# Side-chain edits in a minibinder against a Dyadobacter DUF7674 protein

The surface covered by the binder was a patch of helices and adjoining loops on a DUF7674 domain-containing protein from Dyadobacter. It included the start of the chain and mixed hydrophobic, polar and charged side chains.

Target sequence: MITQFQIIGLLKHELPKMNGKAYFSEIPRAFSSIHASIYCLSDFTRKNLESKHFKTARKCFALAEKIYLDGDIMVQLLIERVFIDSLILEKTIKGKNHLETLIPPVLQKIYLTHQEQISPSHT

Starting binder, a helical design of 67 residues: DELIRLVRRAKRAARRMKDPEQKRSILEMIDQYLEAKRNGEYSEYSADKDSFMEEFSRRVIEAVKNQ

Predicted starting complex, target first:
């Protein structure tokens, strides 16, 4: 089971090129530091999509899916409300089609549900 | 005030969790939140934290009911 205490170590190990300076300090047990590290993962994923670095973007999505599937209650909610919601709020036209194609199935269900919540459609 | 009551209810539920690692993680987060609120610590993002803590607290209570 993945808890908040394992997130920064996991991100450092799996994504060493992700430069989350504030997120890799040994004060990562504070909620704000854990929240920021998940936001950084989301931002890194989006930027790799926009730069067409699809291998890295797929690795980021696979990691987010693993964190969600193996996570405790807090970690799961961080993926839902921080990772997914910041992807919705900050997506660009350039990255939109790649984003919707590359999101793994478990996370895509959350994405579609939250997209309706954040930007409701009457269609 | 209602949120603080909900978070305290979630704390009582979390003490009954069977998984010791999840229990420690959740209790530490709840304690940090309650301490910050008690000390009057505010930021522009406090509403986002309050919304997250409300949804989180409900999930903790539900999870303990179902364990």
């Amino acid at each position: 089971m993945i808890t908040q205490f394992q997130i920064i170590g996991l991100l450092k190990h799996e994504l060493p090129k992700m430069n989350g300076k504030a997120y890799f300090s040994e004060i990562p047990r504070a909620f704000s530091s854990i929240h920021a590290s998940i936001y950084c993962l989301s931002d890194f994923t989006r930027k790799n999509l926009e730069s067409k670095h699809f291998k890295t973007a797929r690795k980021c999505f696979a990691l987010a899916e693993k964190i969600y599937l193996d996570g405790d209650i807090m970690v799961q909610l961080l993926i839902e409300r921080v990772f997914i919601d910041s992807l919705i709020l900050e997506k660009t036209i350039k990255g939109k089609n790649h984003l919707e194609t590359l999101i793994p199935p478990v996370l895509q269900k959350i994405y579609l549900t939250h997209q309706e919540q954040i930007s409701p459609s009457h269609t | 005030d209602e949120l603080i009551r909900l978070v305290r209810r979630a704390k009582r539920a979390a003490r009954r969790m069977k998984d010791p690692e999840q229990k420690r993680s959740i209790l530490e987060m709840i304690d940090q939140y309650l301490e910050a609120k008690r000390n009057g610590e505010y930021s522009e993002y406090s509403a986002d934290k309050d919304s997250f803590m409300e949804e989180f607290s409900r999930r903790v209570i539900e999870a303990v009911k179902n364990q």

All structures and outcomes described here were predicted computationally; none was measured. Every edit was made in the binder, on the best design so far.

## 1. p.Glu28Gln

The edit evaluated was p.Glu28Gln, and the candidate was predicted to bind about as tightly as the starting design. In helix 2, glutamate and the similarly sized glutamine both rested against target Phe5, a contact that needs no charge. Binder Gln32 lost its hydrogen bond to the target Phe31 backbone without evident cost. The edit was not kept.

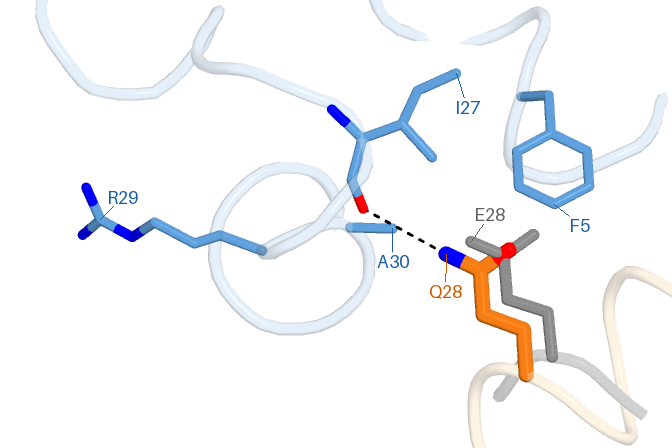
Close-up of p.Glu28Gln, with the old side chain in gray, the new in orange, and target Phe5, Ile27, Arg29 and Ala30 in blue. Each close-up shows one of several predicted models, with close polar atoms joined by dashes; the text counts only contacts that most of the models share.

## 2. p.Arg24Leu

Prediction flagged p.Arg24Leu as probably binding far more loosely than the starting design. The helix 2 arginine had only grazed target Phe5, and leucine made no lasting contact. The binder shifted, and its Gln32 lost a hydrogen bond to the target Arg29 backbone. Arginine's own contact did not explain so large a penalty. The edit was dropped.

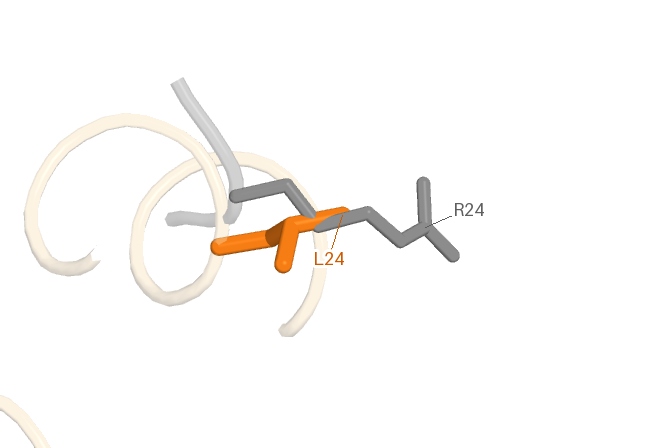
Close-up of p.Arg24Leu, with the old binder superimposed on the new pose.

## 3. p.Phe52Tyr

In terms of predicted binding, p.Phe52Tyr made the candidate inferior to the starting design. Either ring, projecting from helix 3, lay against target Phe31, Leu77 and Leu78, and tyrosine added a hydrogen bond to the target Met74 backbone. Burying a hydroxyl among hydrophobic residues may have cost more than that bond returned. Phenylalanine was retained.

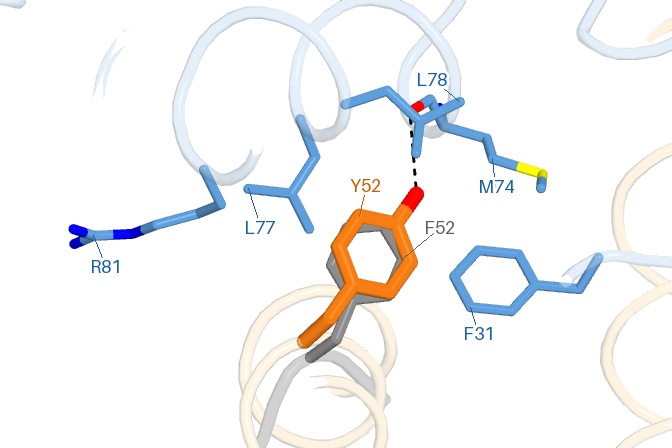
Close-up of p.Phe52Tyr with target Phe31, Met74, Leu77, Leu78 and Arg81.

## 4. p.Phe56Leu

Variant p.Phe56Leu was predicted to be strongly affinity-lowering and was discarded. The helix 3 phenylalanine had covered target Ile73, Met74 and Leu77, whereas the leucine candidate could not be placed reliably. Since leucine is also hydrophobic, the ring's size or flat shape probably mattered.

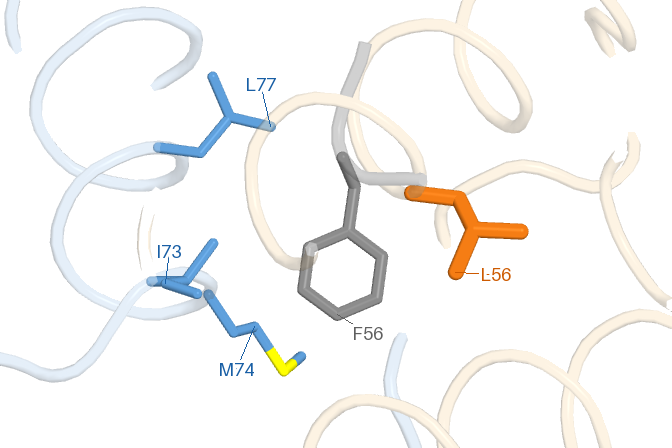
Variant p.Phe56Leu superimposed on the earlier pose, with target Ile73, Met74 and Leu77.

## 5. p.Gln22Glu

With p.Gln22Glu, predicted binding improved over the starting design. In helix 2, glutamate kept glutamine's contacts with target Met1 and Asp72 and its hydrogen bond to the target Ile73 backbone, but no longer packed against Ile73. Binder Ser25 gained a hydrogen bond to target Asp72. That may have helped, although a new negative charge beside Asp72 would ordinarily be unfavorable. This candidate became the best design so far.

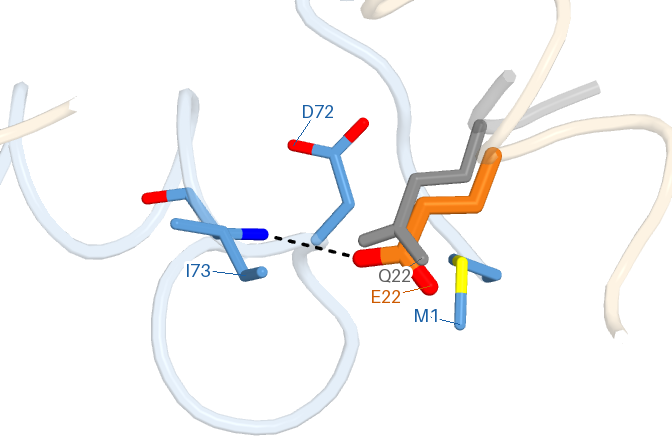
Close-up of p.Gln22Glu with target Met1, Asp72 and Ile73.

## 6. p.Arg59Glu

The edit evaluated was p.Arg59Glu, and the candidate was predicted to bind far more loosely than the best design so far. The helix 3 arginine had lain along target Ile73 and Leu77 and formed a salt bridge with target Glu80. Glutamate yielded no dependable binding arrangement, plausibly because attraction had become repulsion. Arginine was retained.

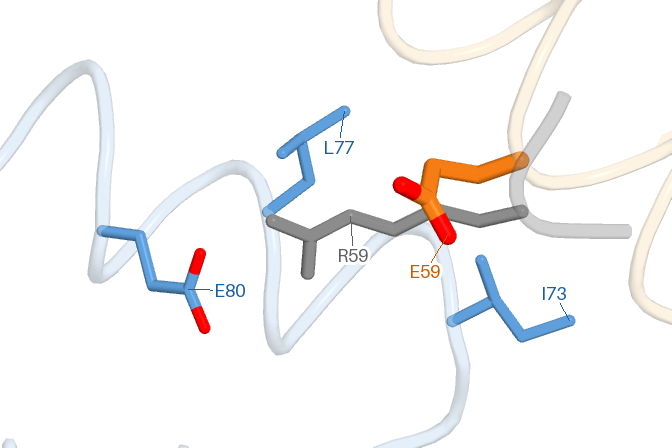
Close-up of p.Arg59Glu with target Ile73, Leu77 and Glu80.

## 7. p.Glu2Arg

Prediction flagged p.Glu2Arg as probably indistinguishable from the best design so far. Neither residue at this helix 1 position engaged the target consistently. Binder Ser25 lost its hydrogen bond to target Asp72, and binder Val60 its contact with target Ile73, suggesting that neither interaction was essential. The edit was not kept.

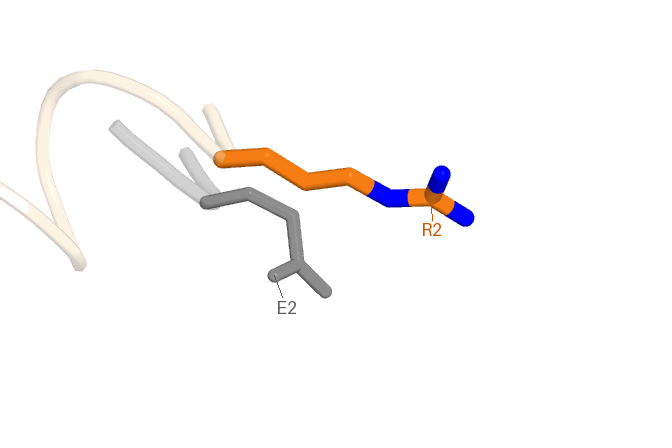
Close-up of p.Glu2Arg, with no target residue near enough to draw.

## 8. p.Met29Asn

In terms of modelled binding, p.Met29Asn left the candidate far inferior to the best design so far. From helix 2, methionine had reached target Gln4, Phe5, Phe31 and Met74; asparagine reached only Met74. The short, polar amide probably left this largely hydrophobic site underfilled. Methionine stayed.

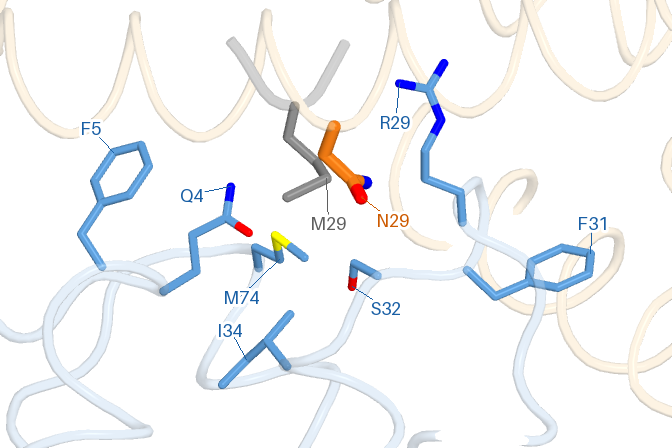
Close-up of p.Met29Asn with target residues including Gln4, Phe5, Phe31 and Met74.

## 9. p.Arg59Tyr

Variant p.Arg59Tyr was computed to be strongly affinity-lowering and was dropped. The candidate could not be positioned with confidence. Tyrosine could in principle cover target Ile73 and Leu77, but could not replace the salt bridge to target Glu80. Together with the glutamate result, this suggested a need for a long, positive side chain.

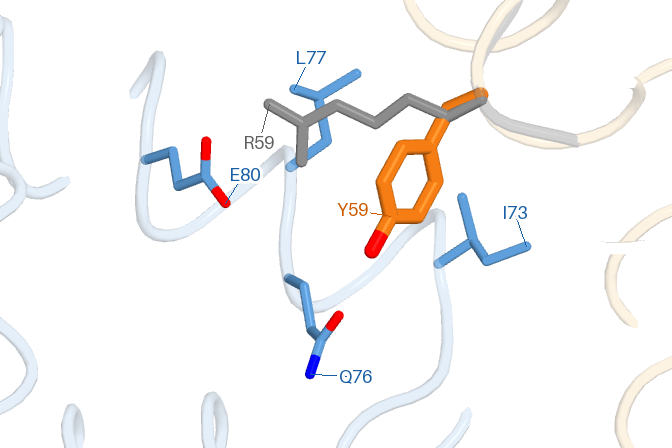
Variant p.Arg59Tyr superimposed on the earlier pose, with target Ile73, Gln76, Leu77 and Glu80.

## 10. p.Tyr42Arg

With p.Tyr42Arg, predicted binding deteriorated relative to the best design so far. This loop position made no persistent target contact before or after. However, binder Glu28 lost a salt bridge to target Arg29, and binder Gln32 its hydrogen bonds to the backbone of target Arg29 and Phe31. Tyrosine may have helped position helix 2, and it was retained.

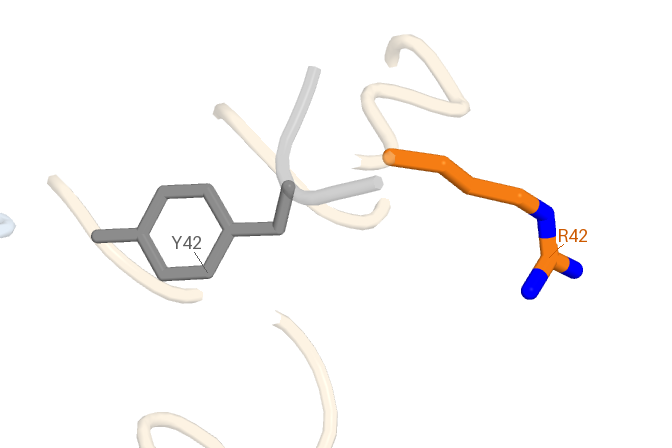
Close-up of p.Tyr42Arg, with the old binder superimposed on the new pose.

## 11. p.Ser25Gln

The edit evaluated was p.Ser25Gln, and the candidate was expected to bind far more loosely than the best design so far. Glutamine preserved the helix 2 serine's contacts with target Thr3 and Phe5, but not its hydrogen bonds to target Gln4 and Asp72. Binder Glu21 left target Thr3, and binder Glu22 lost its bond to target Ile73, suggesting crowding. Although binder Phe56 gained contact with target Leu77, the edit was discarded.

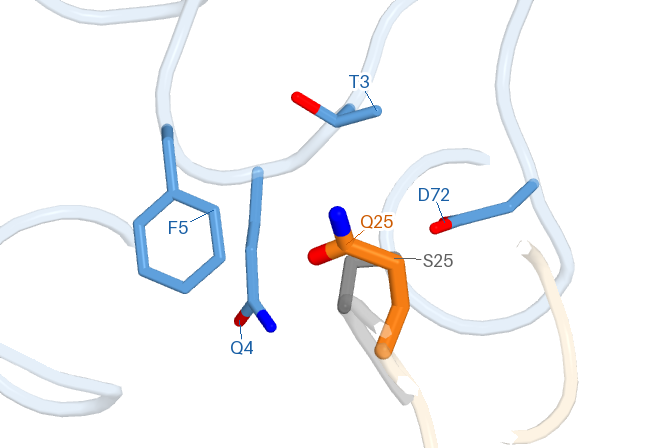
Close-up of p.Ser25Gln with target Thr3, Gln4, Phe5 and Asp72.

## 12. p.Glu55Ser

Prediction flagged p.Glu55Ser as probably looser-binding than the best design so far. The helix 3 glutamate had leaned on target Leu77 and Arg81, forming a salt bridge with the latter; serine merely brushed Leu77. The binder's Ser25 and Val60 also lost their respective interactions with target Asp72 and Ile73. Glutamate's contacts apparently outweighed repulsion from nearby target Glu80, and it stayed.

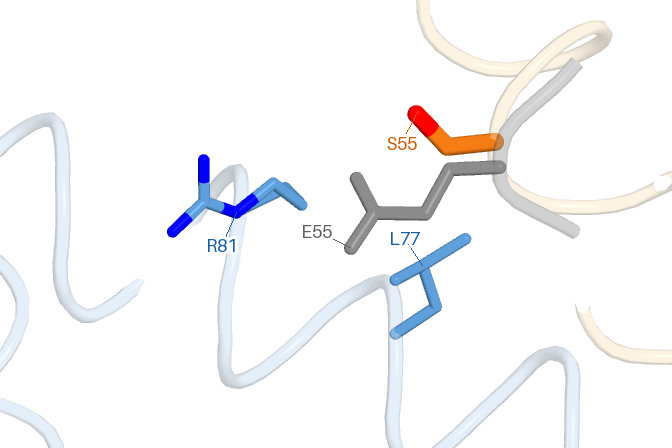
Close-up of p.Glu55Ser with target Leu77 and Arg81.

## 13. p.Ser25Ile

In terms of predicted binding, p.Ser25Ile made the candidate far inferior to the best design so far. Isoleucine touched target Thr3, Gln4 and Phe5 but lacked serine's hydrogen bonds. Binder Glu21 again left target Thr3, and binder Gln32 lost its bond to the target Phe31 backbone. With polar and hydrophobic replacements both disfavored, bulk was the likely problem. Serine was retained.

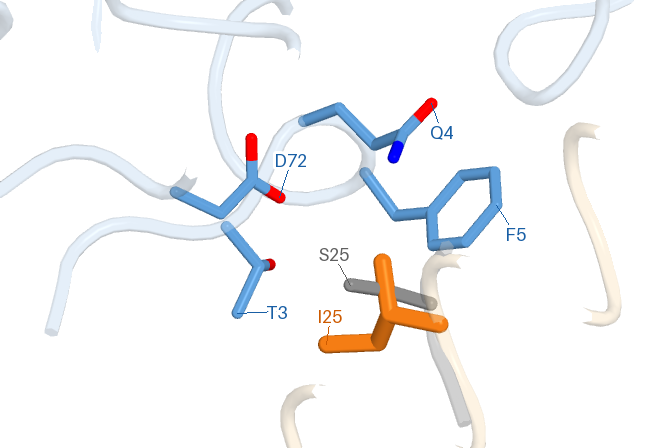
Close-up of p.Ser25Ile with target Thr3, Gln4, Phe5 and Asp72.

## 14. p.Glu22Trp

Variant p.Glu22Trp was predicted to be strongly affinity-lowering and was dropped. Tryptophan contacted target Met1, Asp72 and Ile73 and removed the charge conflict, but lacked the hydrogen bond to the Ile73 backbone that glutamine and glutamate had shared. Binder Glu21 also parted from target Thr3. The missing bond and added bulk may both have contributed.

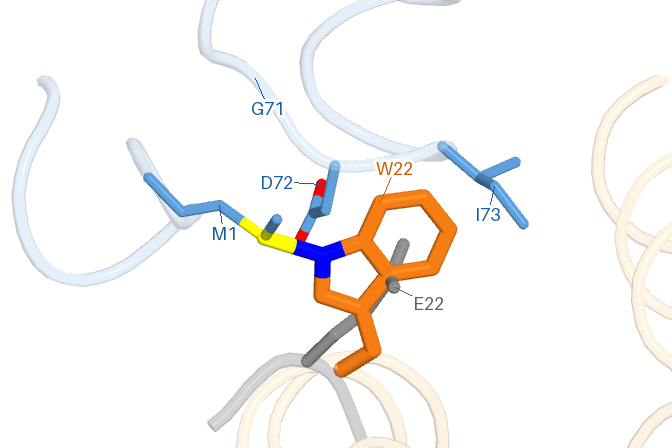
Close-up of p.Glu22Trp with target Met1, Gly71, Asp72 and Ile73.

## 15. p.Met53Phe

With p.Met53Phe, predicted binding improved over the best design so far. The helix 3 methionine had made no sustained target contact, whereas phenylalanine settled against target Phe31 and Met74. The rigid ring presumably extended the hydrophobic center of the interface. The edit was carried forward alongside p.Gln22Glu.

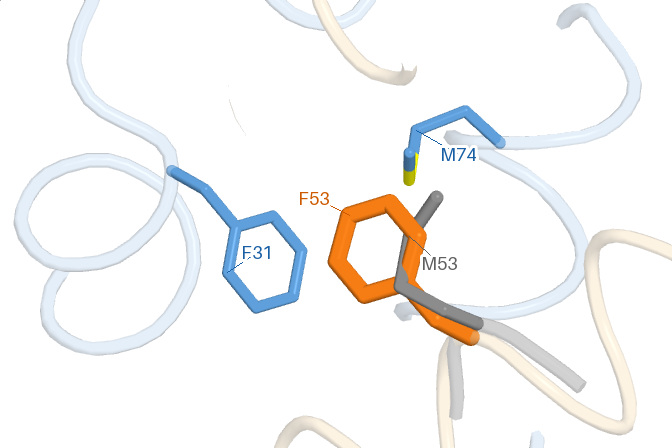
Close-up of p.Met53Phe with target Phe31 and Met74.

## 16. p.Lys49Tyr

The edit evaluated was p.Lys49Tyr, and the candidate was predicted to bind about as tightly as the best design so far. In helix 3, tyrosine kept lysine's contacts with target Phe31 and Ser32 and also reached target His35. The wider contact brought no evident benefit, and lysine stayed.

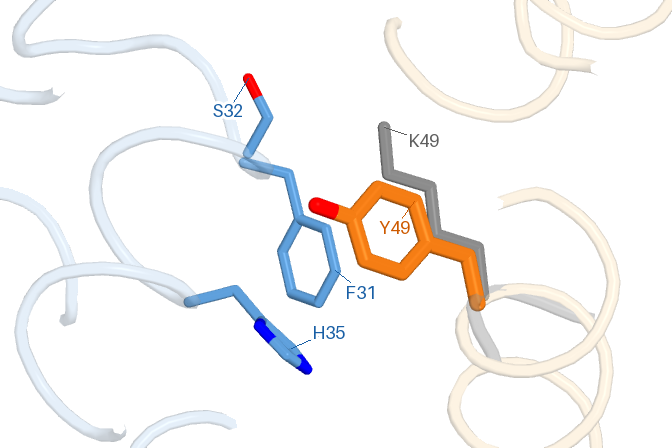
Close-up of p.Lys49Tyr with target Phe31, Ser32 and His35.

## 17. p.Met29Asn

Prediction flagged p.Met29Asn, now in a binder carrying Phe53, as probably looser-binding than the best design so far. Asparagine kept contact with target Met74 and hydrogen-bonded to target Gln4, but gave up methionine's packing against target Gln4, Phe5 and Phe31. Binder Ser25 exchanged its backbone hydrogen bond to Gln4 for a side-chain one. The penalty was milder than in candidate 8, perhaps because binder Phe53 now also covered Phe31. The edit was not kept.

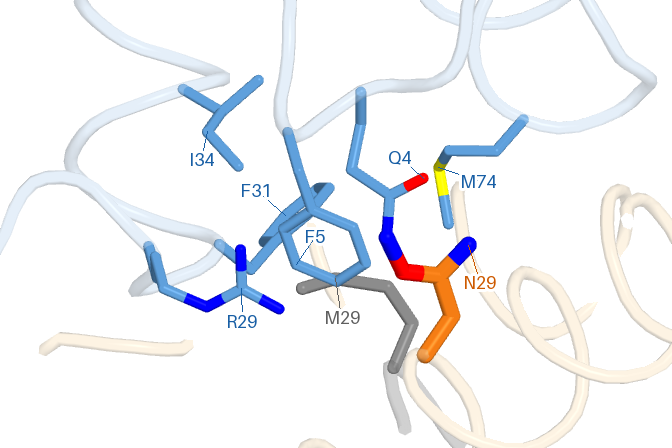
Close-up of p.Met29Asn with target Gln4, Phe5, Arg29, Phe31, Ile34 and Met74.

## Final design

The best design overall was candidate 15, carrying p.Gln22Glu and p.Met53Phe. It was predicted to bind far better than the starting design, through a confidently modelled interface.

Final sequence: DELIRLVRRAKRAARRMKDPEEKRSILEMIDQYLEAKRNGEYSEYSADKDSFFEEFSRRVIEAVKNQ

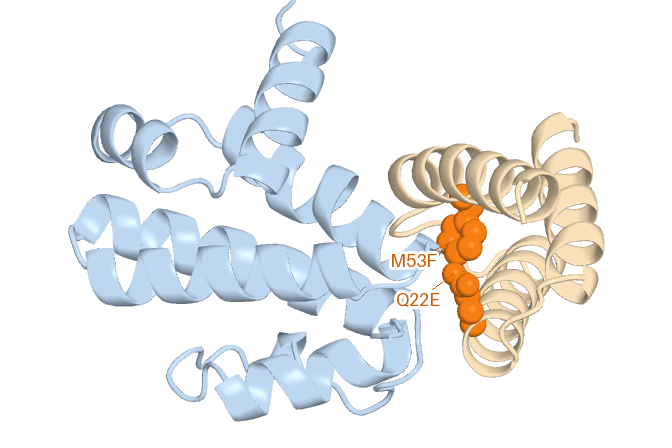
The final complex, with the target in pale blue, the binder in pale orange and the edited side chains as orange spheres.

## What the predictions favored

The predictions favored covering target Phe31, Ile73, Met74, Leu77 and Leu78 with large hydrophobic side chains from helices 2 and 3: methionine at binder position 29 and phenylalanine at 52, 53 and 56. Beside this center, they favored complementary charges, pairing binder Glu55 with target Arg81 and binder Arg59 with target Glu80. Near the target's N-terminus and Asp72, they preferred a small, hydrogen-bonding serine at binder position 25 and a glutamate at 22 bonded to the target backbone.

They disfavored added polarity at binder positions 29 and 52, leucine in place of the ring at 56, extra bulk at 22 or 25, and removal of the salt bridges at 55 and 59. They also favored keeping binder Arg24 and Tyr42 despite little or no direct contact, whereas the edits tried at binder positions 2, 28 and 49 made little difference.